A tyrosine on one of the target's loops lay between the heavy and light chains of the starting antibody Fv, touched by both. The target was a Double Cache domain-containing protein from a Desulfobacteraceae bacterium, possibly just one domain of it. Every judgment of binding came from a prediction of the interface, so structures and outcomes alike were computed rather than measured.

Target sequence: MFVYNCNKEVMAAHINSKLVGMKLSEFIDKTGRYLSYDLCVEALKPKGGWAEYWWSKAGGTTPERKISYILKVQGQPYEVSAGIYNPSMTLKQLNDMLK

Starting antibody: VH: DVQLQESGPSLVKPSQTLSLTCSVTGDSITRRHWSWIRKFPGNRLEYMGYVTFNGNLYYNPSLKSRISITRDTSKNQYYLDLNSVTTEDTATYYCANVVLEYWGQGTLVTVSA VL: DIVLTQSPATLSVTPGNSVSLSCRASQSISYLLHWYQQKSHESPRLLIKAYLPSISGIPSRFSGSGSGTDFTLSINSVETEDFGMYFCQQAFNANRTFGGGTKLEIK

Structure prediction before any mutation:
Amino acid sequence: MFVYNCNKEVMAAHINSKLVGMKLSEFIDKTGRYLSYDLCVEALKPKGGWAEYWWSKAGGTTPERKISYILKVQGQPYEVSAGIYNPSMTLKQLNDMLK
Amino acid sequence: DVQLQESGPSLVKPSQTLSLTCSVTGDSITRRHWSWIRKFPGNRLEYMGYVTFNGNLYYNPSLKSRISITRDTSKNQYYLDLNSVTTEDTATYYCANVVLEYWGQGTLVTVSA
Amino acid sequence: DIVLTQSPATLSVTPGNSVSLSCRASQSISYLLHWYQQKSHESPRLLIKAYLPSISGIPSRFSGSGSGTDFTLSINSVETEDFGMYFCQQAFNANRTFGGGTKLEIK
Repeated sequence: MFVYNCNKEVMAAHINSKLVGMKLSEFIDKTGRYLSYDLCVEALKPKGGWAEYWWSKAGGTTPERKISYILKVQGQPYEVSAGIYNPSMTLKQLNDMLK
Repeated sequence: DVQLQESGPSLVKPSQTLSLTCSVTGDSITRRHWSWIRKFPGNRLEYMGYVTFNGNLYYNPSLKSRISITRDTSKNQYYLDLNSVTTEDTATYYCANVVLEYWGQGTLVTVSA
Repeated sequence: DIVLTQSPATLSVTPGNSVSLSCRASQSISYLLHWYQQKSHESPRLLIKAYLPSISGIPSRFSGSGSGTDFTLSINSVETEDFGMYFCQQAFNANRTFGGGTKLEIK
């Protein structure tokens, strides 16, 4: 689980404390995408949304496919996200479940 | 705040290696991702590559066999090496952070016999 | 490679008038497009960053819109300091391709 402030473009909370306070534009996956931009776009949706990106597990060095759900906290300048490593569920399947 | 300055030769002969230094002040290079960009005569921009805060690299495929980006964290500097240059590598070279918010002044490098 | 096509190549405008600059991507890049201004003998300056509503220090007369493949930079009431080159750049993949640029010049 992690917390963004998309308006200030910062990682507000993360279990890896080295990431707290980093600009969201500094999070780049193995495909070169700014993964946090995708998440902040999904957080604009009323029911939030799912995004995919390539990231390393704790203690690992090999990027794997991660899918994360993000939702805006009502009345606060924060977005909360949680993800799992999953090779097969499509974003279409996941986001259709939110409709 | 964060400032970047390119340094290196302004003239390089064909077939040689173009080597540039970016000196960064106002932040540690281990806290950001850093890139090299060049602007050709005629106003065409090319994103050359980057090094991440962890030392991971991306190189533009058009340059991948010729480009090397390295860094020295003790000097707070990162470097561009471009091998086997031709006159087509004549350009203004910029260092910048990866999202291009902070740019150096740029340095013109001419490749000429 | 993702190709960005900017149009027009040159846009002549009288100060005080409003203009729109176009950038079209060869494939969908979601909202992930940046806009830069470069004046003669200066480094490029970031004007618009992807999904963000504004960038500190950039005049409010600059605004970006669009998603997918079609993007627009709007400049309301152009000022004399706005003349120069404008570039779009995709932030969708590691290549971070630039468009060919639009020159904004005095009419």

Numbering ran sequentially along each chain, without a standard antibody scheme. That tyrosine, the target's Y34, met heavy V98 and V99 and light A91 and R96. On one side of it, heavy CDR1 held the target's E26 and I28; on the other, the light chain reached the target's R33, Y37, V41 and E9. Each mutant was compared with the parent, meaning the best design up to that point.

Incorporating light F92→Y was predicted to boost affinity. This CDR3 residue rested against the target's R33 both before and after the change. Tyrosine kept the flat ring that suits an arginine side chain and added a polar tip, but no new contact explained the gain. The mutant became the parent.

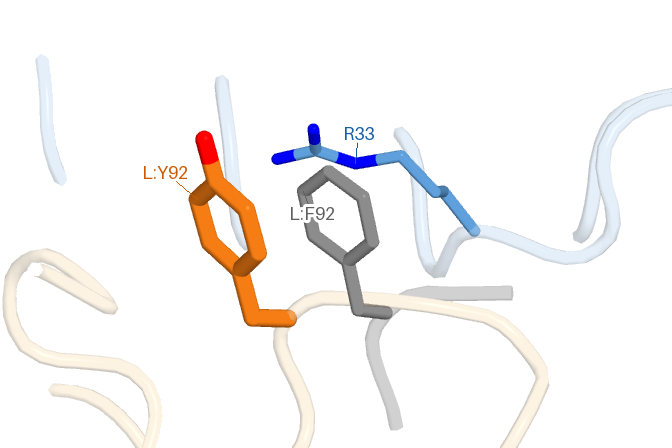
Light F92→Y beside the target's R33, with the old side chain in gray, the new one in orange and target residues in blue. These views use one predicted model apiece and draw its polar contacts as dashes; the description keeps to bonds found in a majority of the models.

The complex bearing light L32→Y was predicted to be about as tight as the parent's. In CDR1, leucine had touched the target's Y37, whereas tyrosine lay against R33 and hydrogen-bonded to D38. Heavy R31 and F53 also gained contacts, but heavy V98 and light R96 each gave up some of their hold on the target's Y34. Gains and losses may have cancelled, and the parent stayed.

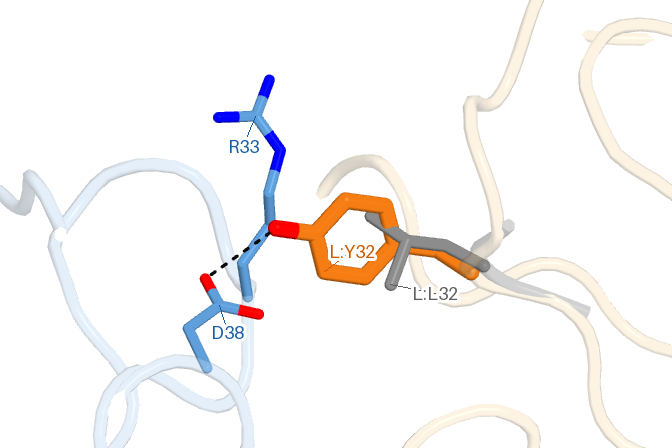
Light L32→Y with the target's R33 and D38, the old binder superimposed on the new pose.

Against the target, the heavy V99→L mutant performed far worse than the parent in the prediction. Valine, in CDR3, had nestled against the target's S25, Y34 and Y37. The mutant could not be placed reliably, so there were no new contacts to explain why one extra carbon cost so much in this parent. The change was set aside.

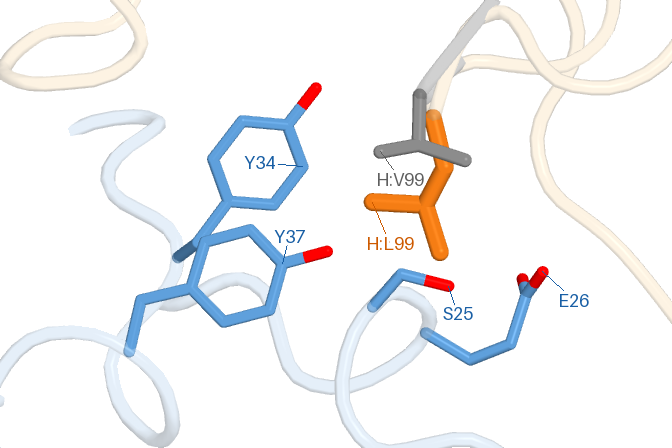
Heavy V99→L superimposed on the earlier design's pose, with the target's S25, E26, Y34 and Y37.

Swapped into the parent, heavy H33→N/V98→Y left predicted binding about the same. Asparagine preserved histidine's hydrogen bonds with the target's E26 and its contact with I28, though it no longer pressed against E26. Tyrosine at 98 still covered the target's I28 and Y34, trading a backbone hydrogen bond to Y34 for a bond to the G32 backbone. With small gains and losses elsewhere, the pair appeared to be tolerated, but it was not kept.

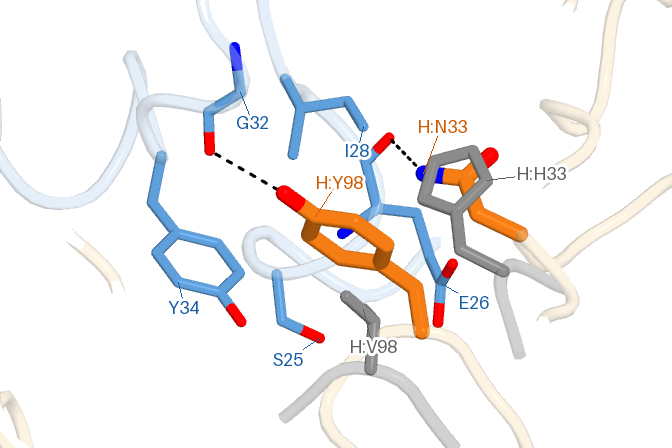
Heavy H33→N/V98→Y among the target's S25, E26, I28, G32 and Y34.

The takeaway for light R96→D was that predicted binding deteriorated. The CDR3 arginine had lain against the target's Y34 and hydrogen-bonded to both that residue and the backbone of G32. Aspartate is short, negative and unable to donate hydrogen bonds, so it probably could not fill this role. The mutant had no dependable pose, and arginine stayed.

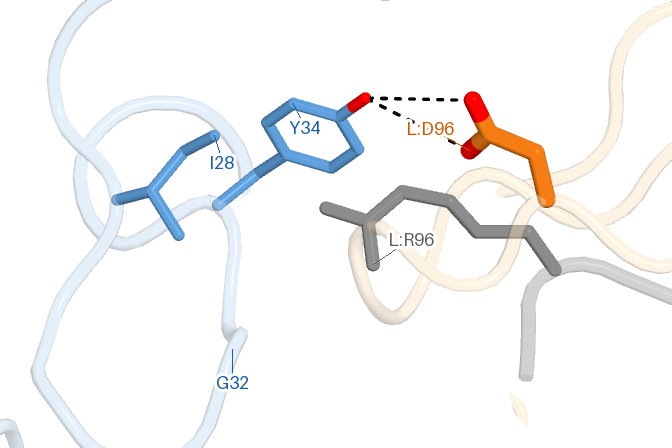
Light R96→D near the target's I28, G32 and Y34.

In the model, light R96→K lowered affinity sharply. Lysine retained the positive charge, yet it too left the pose uncertain and was discarded. Read alongside aspartate, this suggested that charge alone was not enough. Arginine's flat guanidinium group can donate hydrogen bonds in several directions while lying against a ring, which may be what the target's G32 and Y34 required.

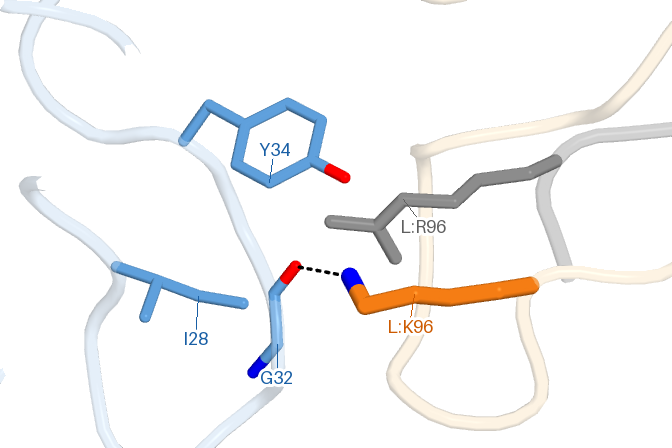
Light R96→K near the target's I28, G32 and Y34.

Incorporating light Y92→P was predicted to reduce affinity greatly. The aromatic ring that had rested on the target's R33 was gone, and no trustworthy pose emerged. Proline also restricts the backbone and removes its amide hydrogen, so either the lost surface or a distorted loop could have been responsible. Tyrosine was retained.

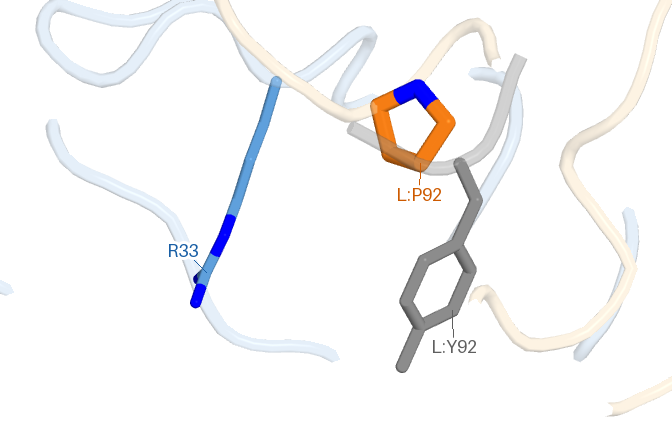
Light Y92→P beside the target's R33.

The complex bearing light S30→M/Y31→I was predicted to be far looser than the parent's. In CDR1, S30 had made no consistent contact, while Y31 had leaned on the target's helical V41. The mutant's placement was unresolved. Losing the tyrosine's reach was a plausible cause, but the bulkier methionine could also have contributed, and neither change was kept.

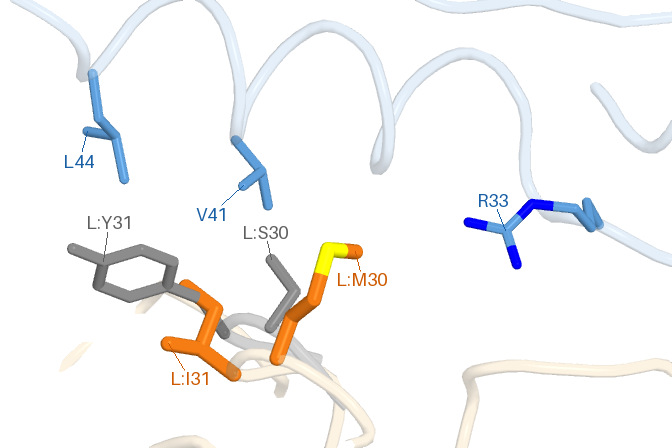
Light S30→M/Y31→I with the target's R33, V41 and L44.

The heavy R32→G/H33→S mutant outperformed the parent in predicted binding. Glycine surrendered arginine's salt bridge and only grazed the target's E26. Serine lost histidine's packing against E26 and I28, but preserved the backbone-mediated hydrogen bonds with E26 and added another to that residue. Heavy Y50 now met the target's I28, and heavy R31 bonded to the backbone of K18 and V20.

Smaller side chains may have let CDR1 settle more comfortably, although those R31 bonds had also appeared in mutants that brought no gain. Neither change could be credited alone, but the salt bridge seemed dispensable. This mutant became the parent.

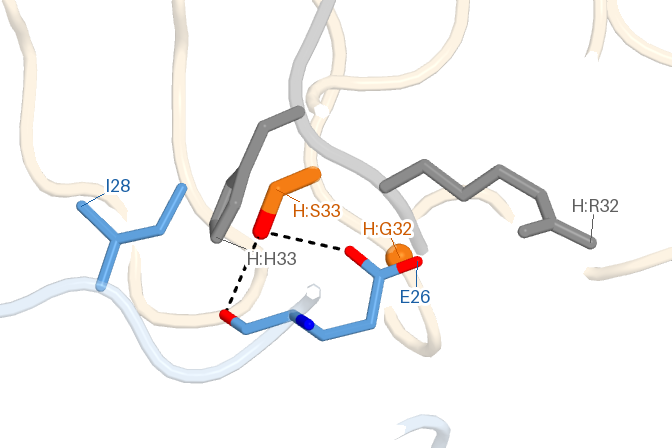
Heavy R32→G/H33→S with the target's E26 and I28.

Placed in this parent, heavy V99→H impaired predicted binding. Histidine touched the target's S25 and Y34, as valine had, and even added a hydrogen bond to S25. The contacts therefore did not explain the decline, though burying a polar ring can cost more than a new hydrogen bond repays. Valine stayed.

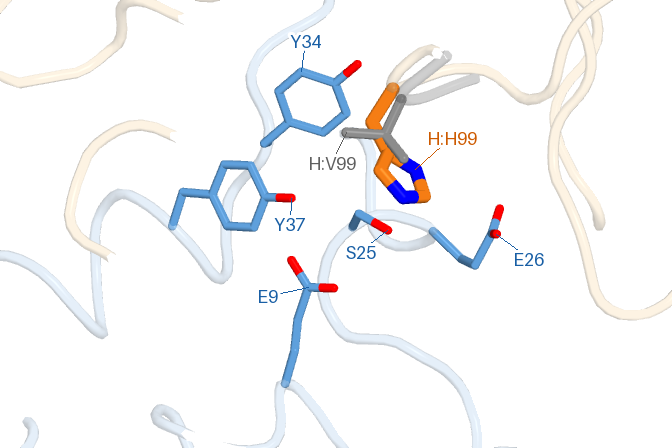
Heavy V99→H among the target's E9, S25, E26, Y34 and Y37.

For light L32→Y, tried on the current parent, the takeaway was that predicted binding improved. Tyrosine again exchanged leucine's contact with the target's Y37 for R33 and a hydrogen bond to D38, and now also sat snugly against D38. Light Y51 lost a bond to the target's C6 backbone, but the earlier losses around Y34 did not recur. That may be why a previously neutral change now helped, and it was carried forward.

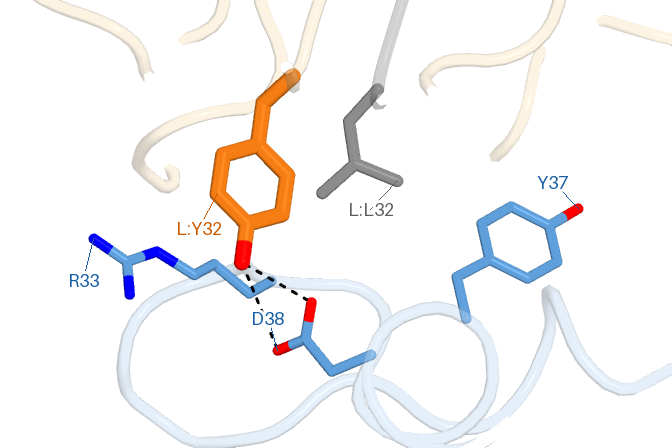
Light L32→Y with the target's R33, Y37 and D38.

Introduced into the updated parent, heavy V99→L raised predicted affinity. Leucine occupied valine's place against the target's S25 and Y34. Around it, heavy Y102 bonded to the target's K23, light Y51 bonded to D38 and light P53 met E9, while light A91 lost touch with Y34 and light R96 lost its hydrogen bond there.

The same change had fared very badly earlier, so leucine was not simply the better residue. The intervening changes in heavy and light CDR1 may have shifted the fit enough to accommodate it. This mutant became the parent.

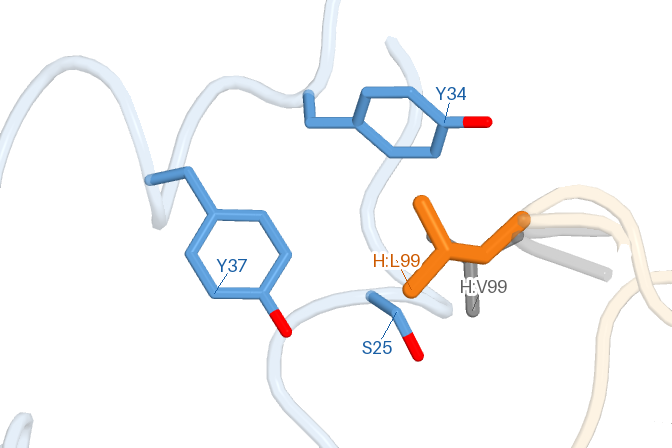
Heavy V99→L with the target's S25, Y34 and Y37.

Incorporating heavy F53→K/light Y51→K was predicted to reduce affinity severely. Heavy F53, in CDR2, had filled a largely hydrophobic patch formed by the target's L19, M22, E26, F27 and W55; lysine managed only M22 and a bond to the E26 backbone. Light Y51, also in CDR2, had spanned the target's Y34, Y37 and V41 and bonded to D38; lysine kept only V41. Heavy R31 also lost its hydrogen bonds. Slender, charged side chains seemed poor substitutes for these rings, though the damage could not be apportioned between them. The parent stayed.

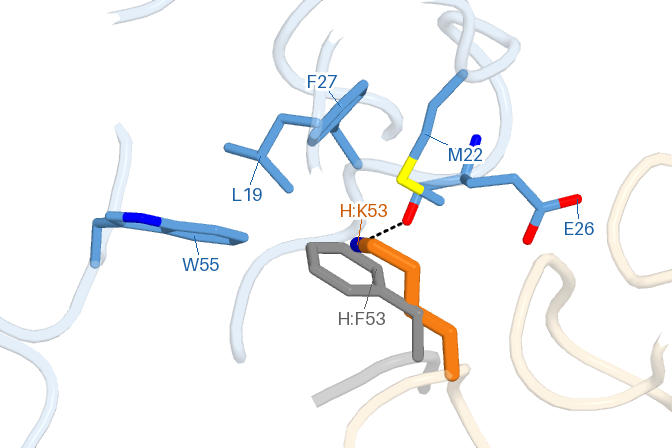
Heavy F53→K with the target's L19, M22, E26, F27 and W55.

The complex bearing heavy G32→H/L100→G was predicted to be tighter than the parent's. Where glycine had hardly reached the target's E26, histidine lay against it and formed a hydrogen bond. Position 100 made no consistent contact as either residue, but its CDR3 neighbours adjusted: heavy N97 bonded to the target's E26, heavy E101 bonded to S25, and heavy V98 traded its backbone bond to Y34 for packing. The histidine contact, a more pliable loop, or both could have helped. The pair was carried forward.

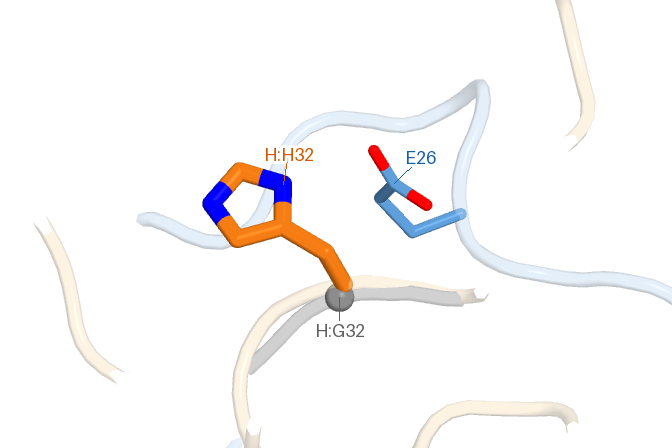
Heavy G32→H beside the target's E26.

The heavy N97→D mutant performed on par with the parent in the prediction. Asparagine's hydrogen bond to the target's E26 gave way to a negative charge beside that glutamate, normally an unfavorable exchange. However, heavy E101 was no longer close to E26, and light Y31 gained a bond to the target's D38, which may have compensated. Asparagine was retained.

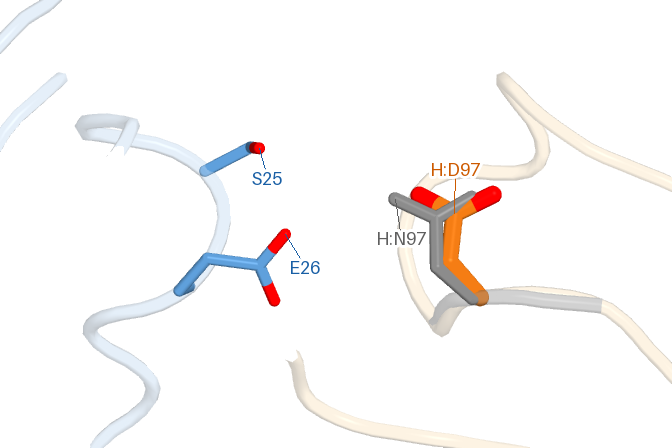
Heavy N97→D near the target's S25 and E26.

Swapped into the parent, heavy S33→T weakened predicted binding. Threonine kept serine's hydrogen bonds with the target's E26, so the visible differences lay elsewhere. Heavy V98 reverted from packing against the target's Y34 to a backbone bond, and light R96 lost the hydrogen bond to Y34 that it had by then regained. The added methyl group may have nudged these neighbours, and serine stayed.

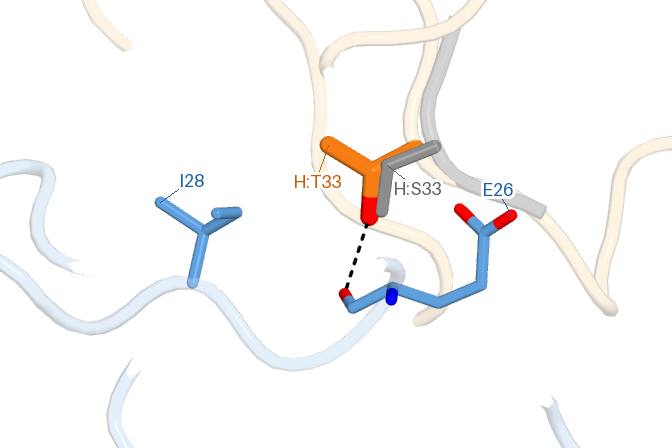
Heavy S33→T with the target's E26 and I28.

The best design overall was thus the one produced by heavy G32→H/L100→G. Relative to the start, it carried heavy R32→H/H33→S/V99→L/L100→G and light L32→Y/F92→Y. Its interface was modelled with confidence, and its predicted binding was far better than that of the starting antibody.

Final antibody: VH: DVQLQESGPSLVKPSQTLSLTCSVTGDSITRHSWSWIRKFPGNRLEYMGYVTFNGNLYYNPSLKSRISITRDTSKNQYYLDLNSVTTEDTATYYCANVLGEYWGQGTLVTVSA VL: DIVLTQSPATLSVTPGNSVSLSCRASQSISYYLHWYQQKSHESPRLLIKAYLPSISGIPSRFSGSGSGTDFTLSINSVETEDFGMYFCQQAYNANRTFGGGTKLEIK

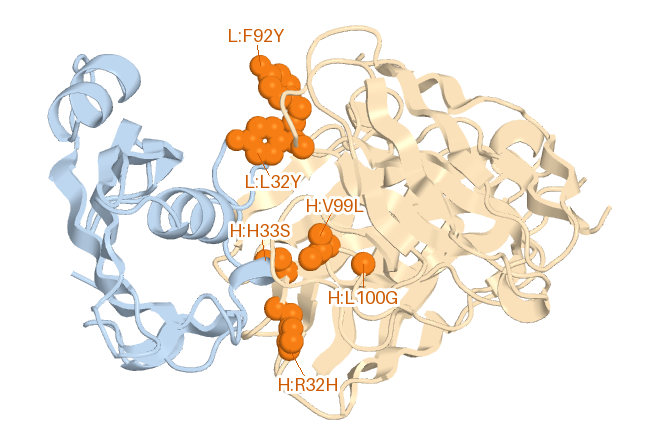
The whole final complex, with the target in pale blue, the antibody in pale orange and side chains that differ from the start as orange spheres.

Taken together, the predictions favored a binder that enclosed the target's Y34, with hydrophobic side chains at heavy 98 and 99 and arginine at light 96, which also held the G32 backbone. Around the target's E26 they favored hydrogen-bonding partners, namely histidine at heavy 32 and a small serine at heavy 33, with no apparent need for a salt bridge from that loop. Aromatic rings carried much of the rest: heavy F53 in the target's L19, M22, F27 and W55 patch, light Y31 and Y51 along the helix bearing V41, and light Y32 and Y92 against R33, with light Y32 and Y51 also bonding to D38.

The predictions disfavored lysine or aspartate at light 96, proline at light 92, histidine at heavy 99, threonine at heavy 33, and the paired changes that removed light Y31 or both heavy F53 and light Y51. They favored leucine at heavy 99 and tyrosine at light 32 only after other positions had changed, so each preference was best read in the context of its parent.